# Shaping a minibinder against a RelE family toxin

The target is a RelE family toxin from a type II toxin-antitoxin system of Herbaspirillum huttiense.

Target sequence: MYKLRIEKDAQADIKNLIAEGGKARADAFKIVAFLEELKGNRLWLEELLTRKFEHERFDVDRFLEYWNQGLDIWRLKVFEFVSARNRSYPLPLRVIYCYDQQSLAFRVLAVCKRDFDYQPDHEQTKRICSLYDSLGLPKHVTSGSRGTRH

Starting minibinder, 73 residues: MDKYYRRIAKRAVKEVIKEHGLENEGIDVDQLTDAGYLLVLAALRRNPNATDEELTEVVRDFVMWFLGLDDDQ

This is the structural model for those sequences.
Amino acid sequence: MYKLRIEKDAQADIKNLIAEGGKARADAFKIVAFLEELKGNRLWLEELLTRKFEHERFDVDRFLEYWNQGLDIWRLKVFEFVSARNRSYPLPLRVIYCYDQQSLAFRVLAVCKRDFDYQPDHEQTKRICSLYDSLGLPKHVTSGSRGTRH
Amino acid sequence: MDKYYRRIAKRAVKEVIKEHGLENEGIDVDQLTDAGYLLVLAALRRNPNATDEELTEVVRDFVMWFLGLDDDQ
């Protein structure tokens, strides 16, 4: 029932990581493979809206900095099992997504390196916000940030 | 076995390249095969009973996307 769509900006992110080569390329391929697996898994797709959902293969939570700006944006960490250590480790990438109720689709907005930090002036932060707005998705009311100057 | 599924991925990559006349474009078949293999494994985790034809199609779709040969969604 739920669809998974990778927006053009996120597709470009993936292609740029592949173009970097080396580990970035290997990790980007693992993200692509995980997203392929995810789109066919109804139970996992349903958990993409569950705060602090943890699984051996991935975890998700709201991206709080966006949420505090009224944007219902989430982040997904994909885990890789490392047999030499008998442990799973998160890939150094984050999948940034939202849910579009009108199309019943999860929309991947960006694929970022783990060191991406929300900074209002940063071009990547602005790009993600602009894409969310261009999709016409609702913004929720936030306490204390509405119209207030600091 | 990983050699069997890697061969499925490699064949799918080469099929797309040949079908679109891209043999002389310097495409890194080994790179695309590595990615295709990961996709075969993902498809098998989704459906352990996936047929070789279904696995081939997953890899072909990826190669089409990566090479810019599909229509955009």

Nothing here rests on measurement: every structure and every effect on binding is a computed prediction.

## The arginines of the second helix and the neighbouring third helix

The first candidate changes the binder's Arg45 to Gln, Arg46 to Asn and Phe62 to Met. Its predicted effect, relative to the starting design, is to reduce binding greatly. Both arginines sit on the binder's second helix, where Arg45 forms a salt bridge with the target's Glu37, despite the like charge of target Arg57 nearby. Arg46 pairs with the target's Glu36, hydrogen bonds to its backbone and rests against Gly40. Phe62, on the third helix, lies against the target's Phe29 and Val32.

With the replacements, the binder cannot be placed reliably on the target. Losing the charge pairs and the aromatic ring could each contribute, and their shares cannot be separated. The starting design is retained.

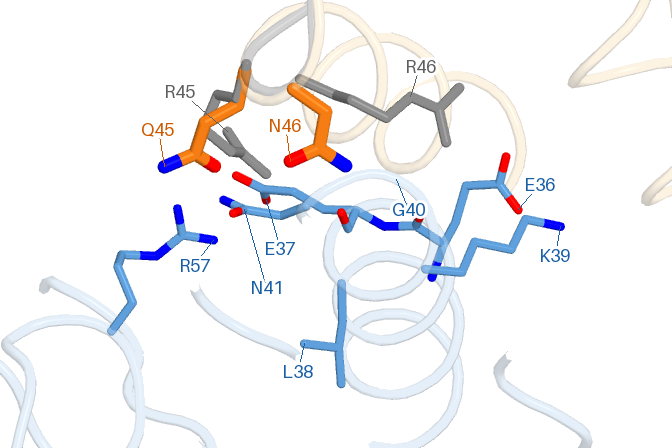
Arg46 to Asn and Arg45 to Gln are overlaid on the earlier design's pose, with old side chains in gray, new ones in orange and target residues, including Glu36, Glu37, Gly40 and Arg57, in blue. In every panel, a dashed line is a polar contact in that particular model; the text goes by what most predictions agree on, which may be fewer bonds.

When Arg45 to Glu, Phe66 to Tyr and Gln73 to Arg are introduced together, predicted binding is weakened. Beforehand, Phe66 on the third helix contacts the target's Ile18, and the terminal Gln73 only grazes the target's Gln11. Afterwards, the binding geometry is uncertain. A glutamate at position 45 would face the target's Glu37, so repulsion is a plausible cause, although the other replacements may matter too. None is kept.

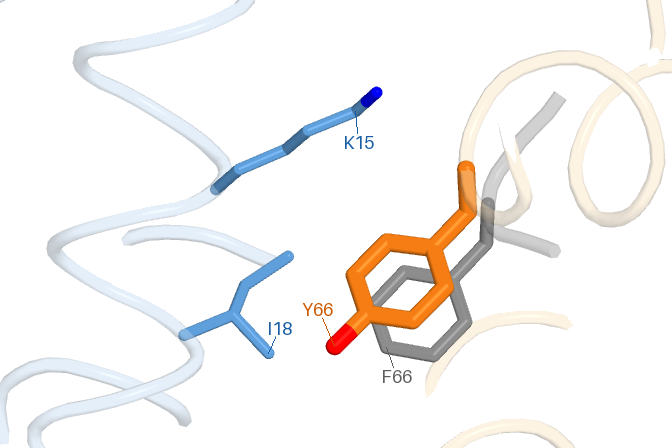
Phe66 to Tyr is shown beside the target's Lys15 and Ile18.

For Leu55 to Met, the predicted outcome is a large gain of affinity. The position lies on the binder's third helix, and neither side chain keeps up any contact with the target, so the contacts do not explain the gain. The flexible, unbranched methionine may let the binder's own helices settle together better, but that is conjecture. This candidate becomes the best design so far.

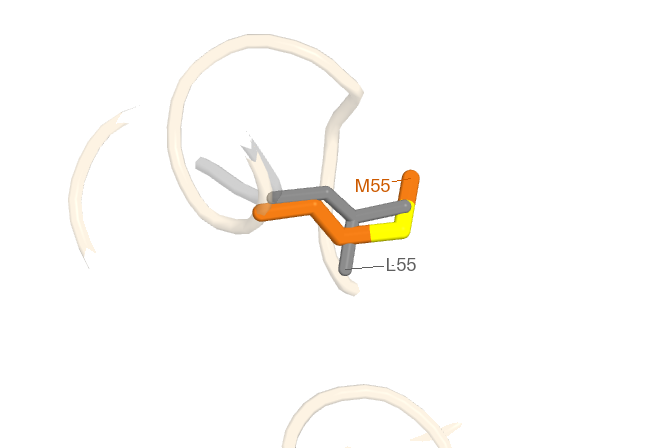
Leu55 to Met is shown with no target residue near enough to draw.

## The surface around the target's Phe29 and its polar borders

With Leu38 to Val, Leu39 to Met and Arg45 to Glu, modelled binding gets much worse. The two leucines form a nonpolar strip on the binder's second helix: Leu38 meets the target's Phe29 and Lys30, while Leu39 covers its Val32, Ala33 and Glu36. Arg45 lies against the target's Glu37. The candidate finds no dependable docking position. A shorter side chain at 38, a reshaped one at 39 and a reversed charge at 45 are all possible causes, and the set is discarded.

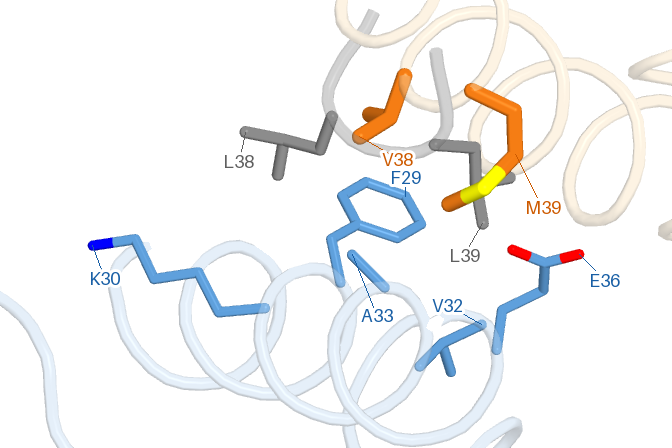
Leu39 to Met and Leu38 to Val appear with the target's Phe29, Lys30, Val32, Ala33 and Glu36.

If Leu38 to Tyr goes ahead, the best design so far is expected to remain much the better binder. Tyrosine still touches the target's Phe29 and Lys30, as leucine does, so no lost partner accounts for the drop. The rigid ring and its hydroxyl probably fit this space less well than a compact aliphatic group. Reaching the same neighbours does not guarantee a complementary shape.

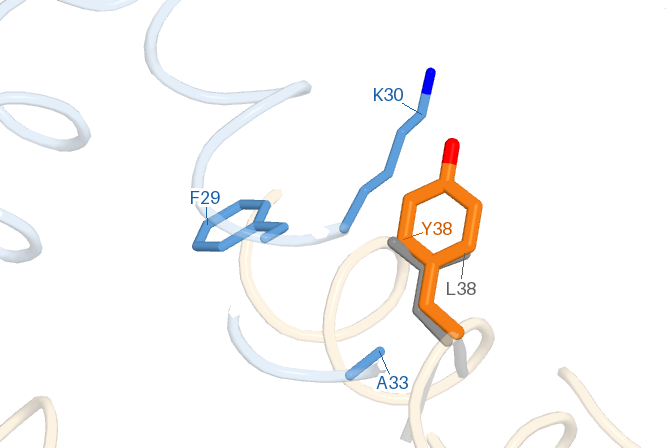
Leu38 to Tyr is shown against the target's Phe29, Lys30 and Ala33.

What the combination of Arg46 to His, Trp65 to Gln and Asp72 to Tyr does to predicted binding is reduce it sharply. Trp65, on the binder's third helix, lies across the target's Gln11, Ile14 and Lys15, with a hydrogen bond to Gln11 and a backbone hydrogen bond to Lys15. Arg46 holds the target's Glu36, whereas Asp72 in the binder's tail has no lasting partner at this stage.

No trustworthy arrangement emerges for the new complex, and the candidate is dropped. Glutamine lacks the broad surface of an indole, and histidine is shorter than arginine and mostly uncharged. Either could remove an anchor, though neither is tested alone.

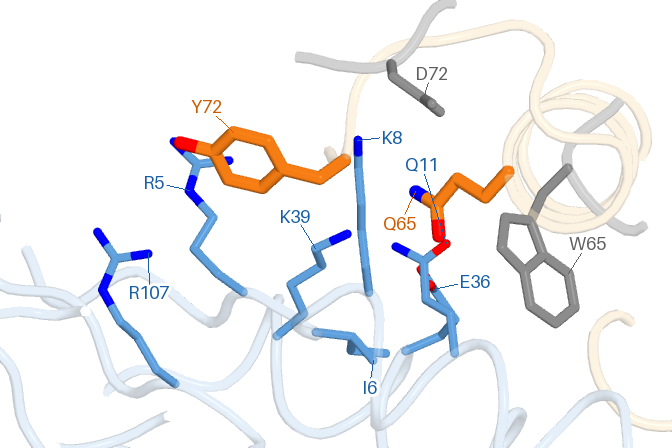
Trp65 to Gln and Asp72 to Tyr are drawn with target residues including Lys8, Gln11, Glu36 and Lys39.

When Gln31 to Val is introduced into the best design so far, computed binding is improved. This residue of the second helix sits against the target's Arg25 and Phe29 both before and after. An aromatic ring and the hydrocarbon stem of an arginine offer nonpolar surface, which valine plausibly suits better than a flexible, polar amide. Val31 is carried forward alongside Met55.

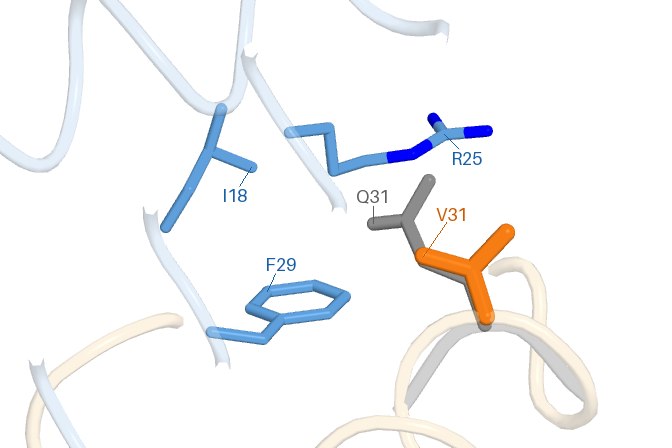
Gln31 to Val is shown near the target's Ile18, Arg25 and Phe29.

For Arg45 to Ile, the prediction is a large loss of affinity. In the best design so far, Arg45 leans on the target's Glu37, without a defined salt bridge in this model, and remains close to the target's Arg57. Isoleucine would relieve that like-charge encounter, yet the binder's placement becomes uncertain. Because this replacement stands alone, it shows that the position matters. The likely reason is that a long, positive side chain complements Glu37 as a short, branched hydrocarbon cannot. Arg45 stays.

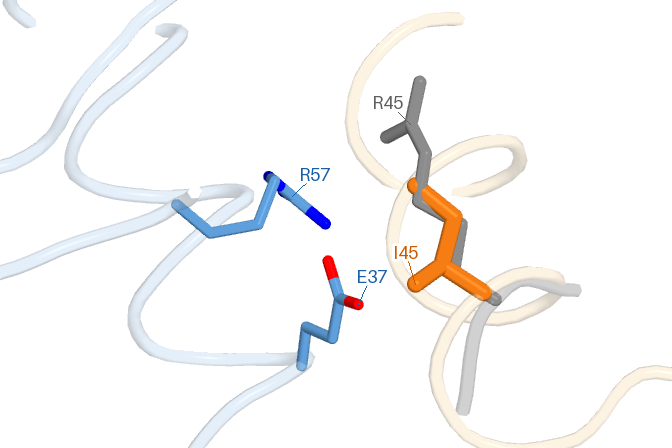
Arg45 to Ile is overlaid on the earlier design's pose, with the target's Glu37 and Arg57.

When it comes to Ala35 to Glu, Arg46 to Thr and Phe62 to His, predicted binding gets far worse. The binder's Ala35, on the second helix, and Phe62 both touch the target's Phe29, while Arg46 makes its salt bridge to the target's Glu36. The candidate has no well-defined bound position and is set aside. It brings charged and polar groups to a nonpolar patch while removing a charge pair, and any of these could be responsible.

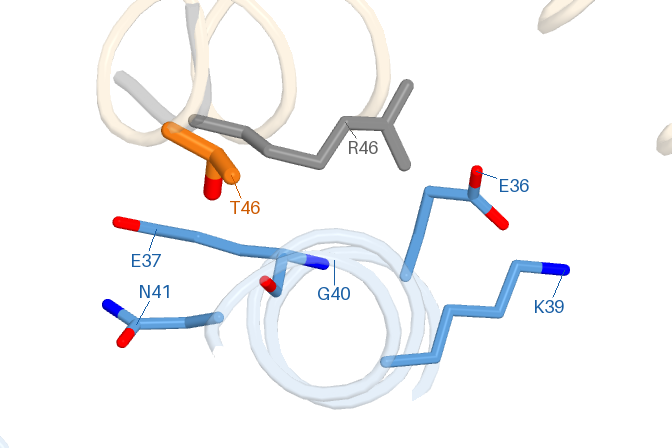
Arg46 to Thr is overlaid on the earlier design's pose, near target residues including Glu36, Glu37 and Gly40.

If Leu38 to Trp is made, the best design so far is predicted to stay well ahead. Leucine contacts both Phe29 and Lys30 of the target, but tryptophan keeps only Lys30. The larger side chain thus gives up the aromatic partner. Taken with the tyrosine result, this suggests that the site accommodates leucine more readily than a bulky ring.

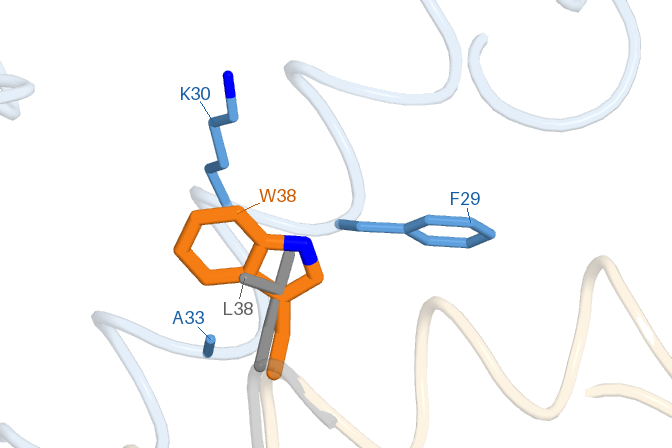
Leu38 to Trp is shown against the target's Phe29, Lys30 and Ala33.

## From the target's Ile18 to its Ala33

The predicted effect of Asp34 to Glu, Phe66 to Tyr and Asp72 to Asn, relative to the best design so far, is to improve binding. Position 34 on the second helix has no persistent target contact with either side chain. Tyr66 rests on the target's Ile18 as phenylalanine does. Asp72, which in the preceding best model pairs with the target's Lys8, loses that salt bridge on becoming asparagine.

These contacts offer no clear explanation, and no single replacement can take the credit. Glutamate generally favors a helix more than aspartate does, which may help. All three are carried forward, including the tyrosine that earlier appears in a weaker combination.

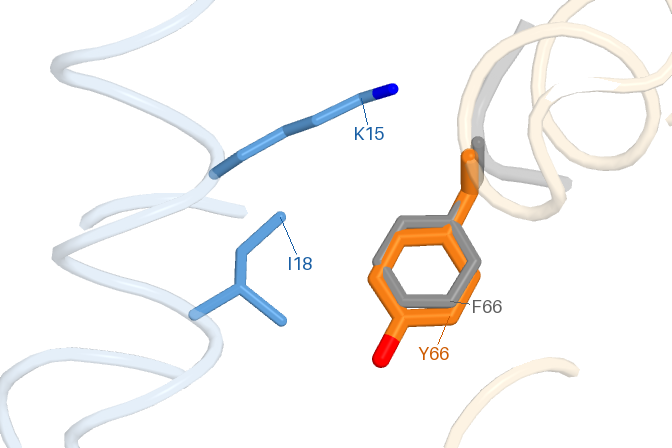
Phe66 to Tyr is drawn with the target's Lys15 and Ile18.

When Phe62 to Tyr is introduced, modelled binding is greatly weakened. Both rings lie against the target's Phe29 and Val32, and they differ only by a hydroxyl. That group may be crowded here, or stripped of water without gaining a hydrogen bond. The same chemical change that is accepted at binder position 66 is costly at 62, so Phe62 is retained.

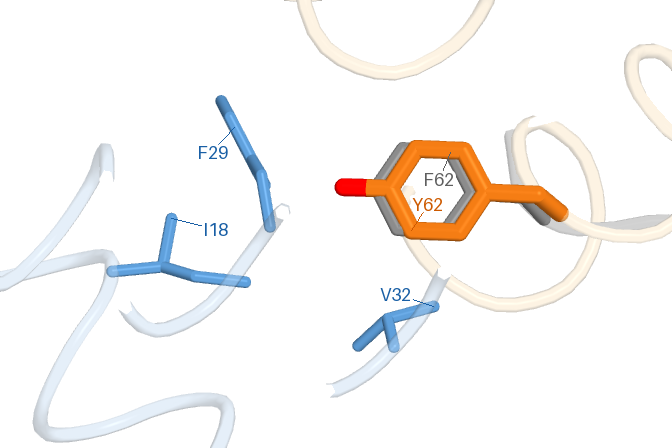
Phe62 to Tyr is shown among the target's Ile18, Phe29 and Val32.

For Ala42 to His, the computed outcome is a steep loss of affinity. Ala42, on the second helix, fits against the target's Ala33 and Glu37, and with histidine there the complex cannot be modelled with confidence. Alanine facing alanine usually means that two helices approach closely, so there is probably no room for an imidazole ring. The alanine stays.

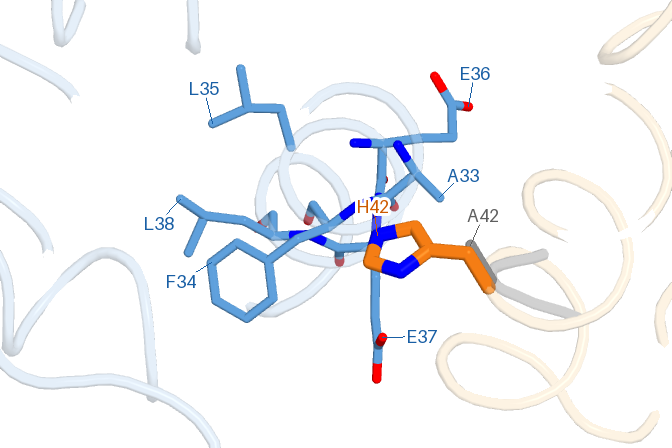
Ala42 to His is overlaid on the earlier design's pose, beside target residues including Ala33, Glu36 and Glu37.

With Leu38 to Lys, Phe62 to Tyr and Tyr66 to Ala, expected binding gets much worse. The original side chains cover the target's Phe29, Lys30, Val32 and Ile18, whereas the candidate has no reliable placement. Tyr62 is already damaging on its own and may be enough to explain this. In addition, the new lysine would bring positive charge toward the target's Lys30, and alanine would probably fall short of its Ile18. None of the three is adopted.

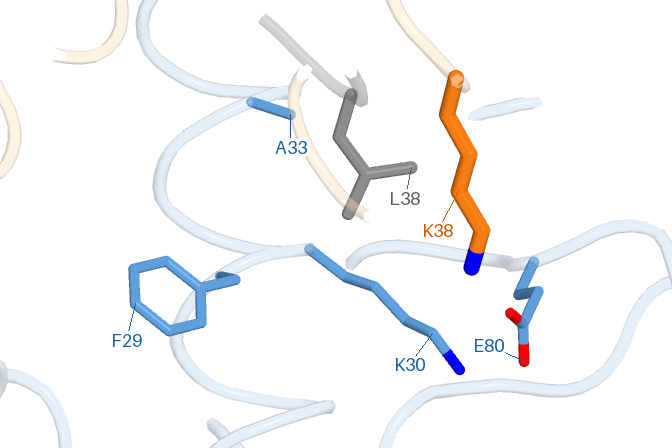
Leu38 to Lys appears with the target's Phe29, Lys30, Ala33 and Glu80.

## The binder's periphery and the contact at Ala35

If Thr56 to Ala goes ahead, the best design so far is predicted to be roughly matched as a binder. Neither residue at this position on the third helix engages the target steadily, which is consistent with a neutral result. Thr56 is kept.

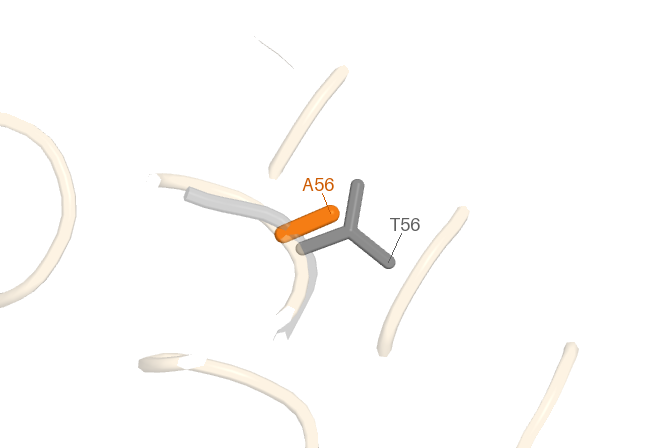
Thr56 to Ala is shown with no target residue within drawing range.

What Lys18 to Arg does to predicted binding is essentially nothing. This residue belongs to the binder's first helix and has no sustained target contact in either form. The replacement also preserves the positive charge, so the target presumably encounters much the same surface. The lysine remains.

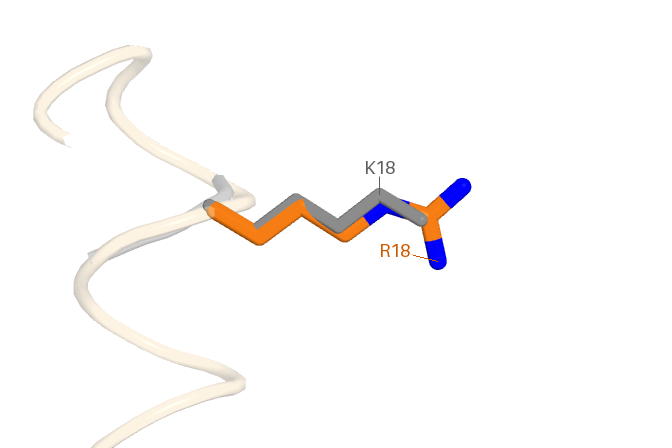
The binder's Lys18 to Arg replacement is shown with no target residue close enough to include.

When Ala35 to Gly is introduced, computed binding is weakened. The binder's alanine presses against the target's Phe29, whereas glycine scarcely reaches it. Removing the methyl group probably leaves a small gap, and glycine may also loosen the second helix. Even the smallest nonpolar side chain can be useful, and Ala35 is retained.

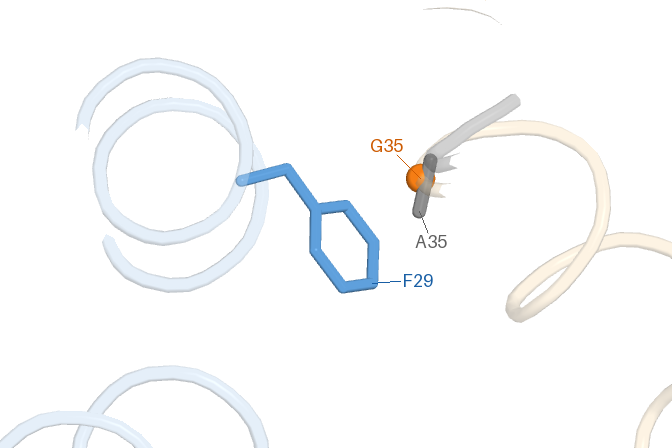
Ala35 to Gly is shown beside the target's Phe29.

For Gln73 to Ser, the predicted outcome is no appreciable change in affinity. In the best design so far, the binder's terminal glutamine makes a backbone hydrogen bond with the target's Gln11, while serine merely brushes the target's Lys8. Chain ends tend to be mobile, so that bond may contribute little. Gln73 stays.

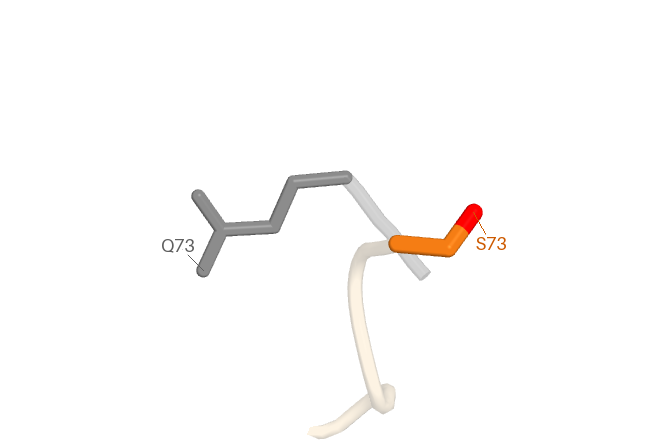
Gln73 to Ser is shown with the old binder overlaid on the new pose and no target residue near enough to draw.

## The interface as a whole

The best design overall carries Gln31 to Val, Asp34 to Glu, Leu55 to Met, Phe66 to Tyr and Asp72 to Asn. It is predicted to bind far better than the starting design, and its interface is modelled with confidence.

Final sequence: MDKYYRRIAKRAVKEVIKEHGLENEGIDVDVLTEAGYLLVLAALRRNPNATDEEMTEVVRDFVMWYLGLDDNQ

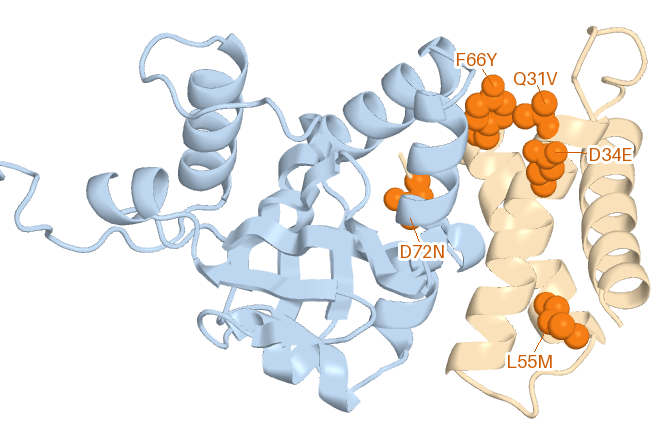
The final complex is shown with the target in pale blue, the binder in pale orange and the side chains that differ from the start as orange spheres.

The predictions favor a closely fitted nonpolar surface over the target's Phe29, Val32 and Ala33. On the binder, that means valine at 31, alanines at 35 and 42, leucine at 38 and phenylalanine at 62, with Leu39 and Val58 extending the modelled contact to the target's Glu36. On one side, they favor arginines at binder positions 45 and 46, facing the target's Glu37 and Glu36. On the other, they favor aromatic rings, with Trp65 across the target's Gln11, Ile14 and Lys15, and Tyr66 on its Ile18. Support for binder positions 39, 46, 65 and 66 comes only from contacts and combined replacements, and Val58 is untested. Away from the interface, methionine at 55 is strongly favored over leucine.

The predictions argue against bulky rings at binder position 38, histidine at 42, glycine at 35, a hydroxyl on the ring at 62, and giving up the arginine at 45. They favor side chains that match the available space at the nonpolar center, with positive charge kept opposite the target's glutamates.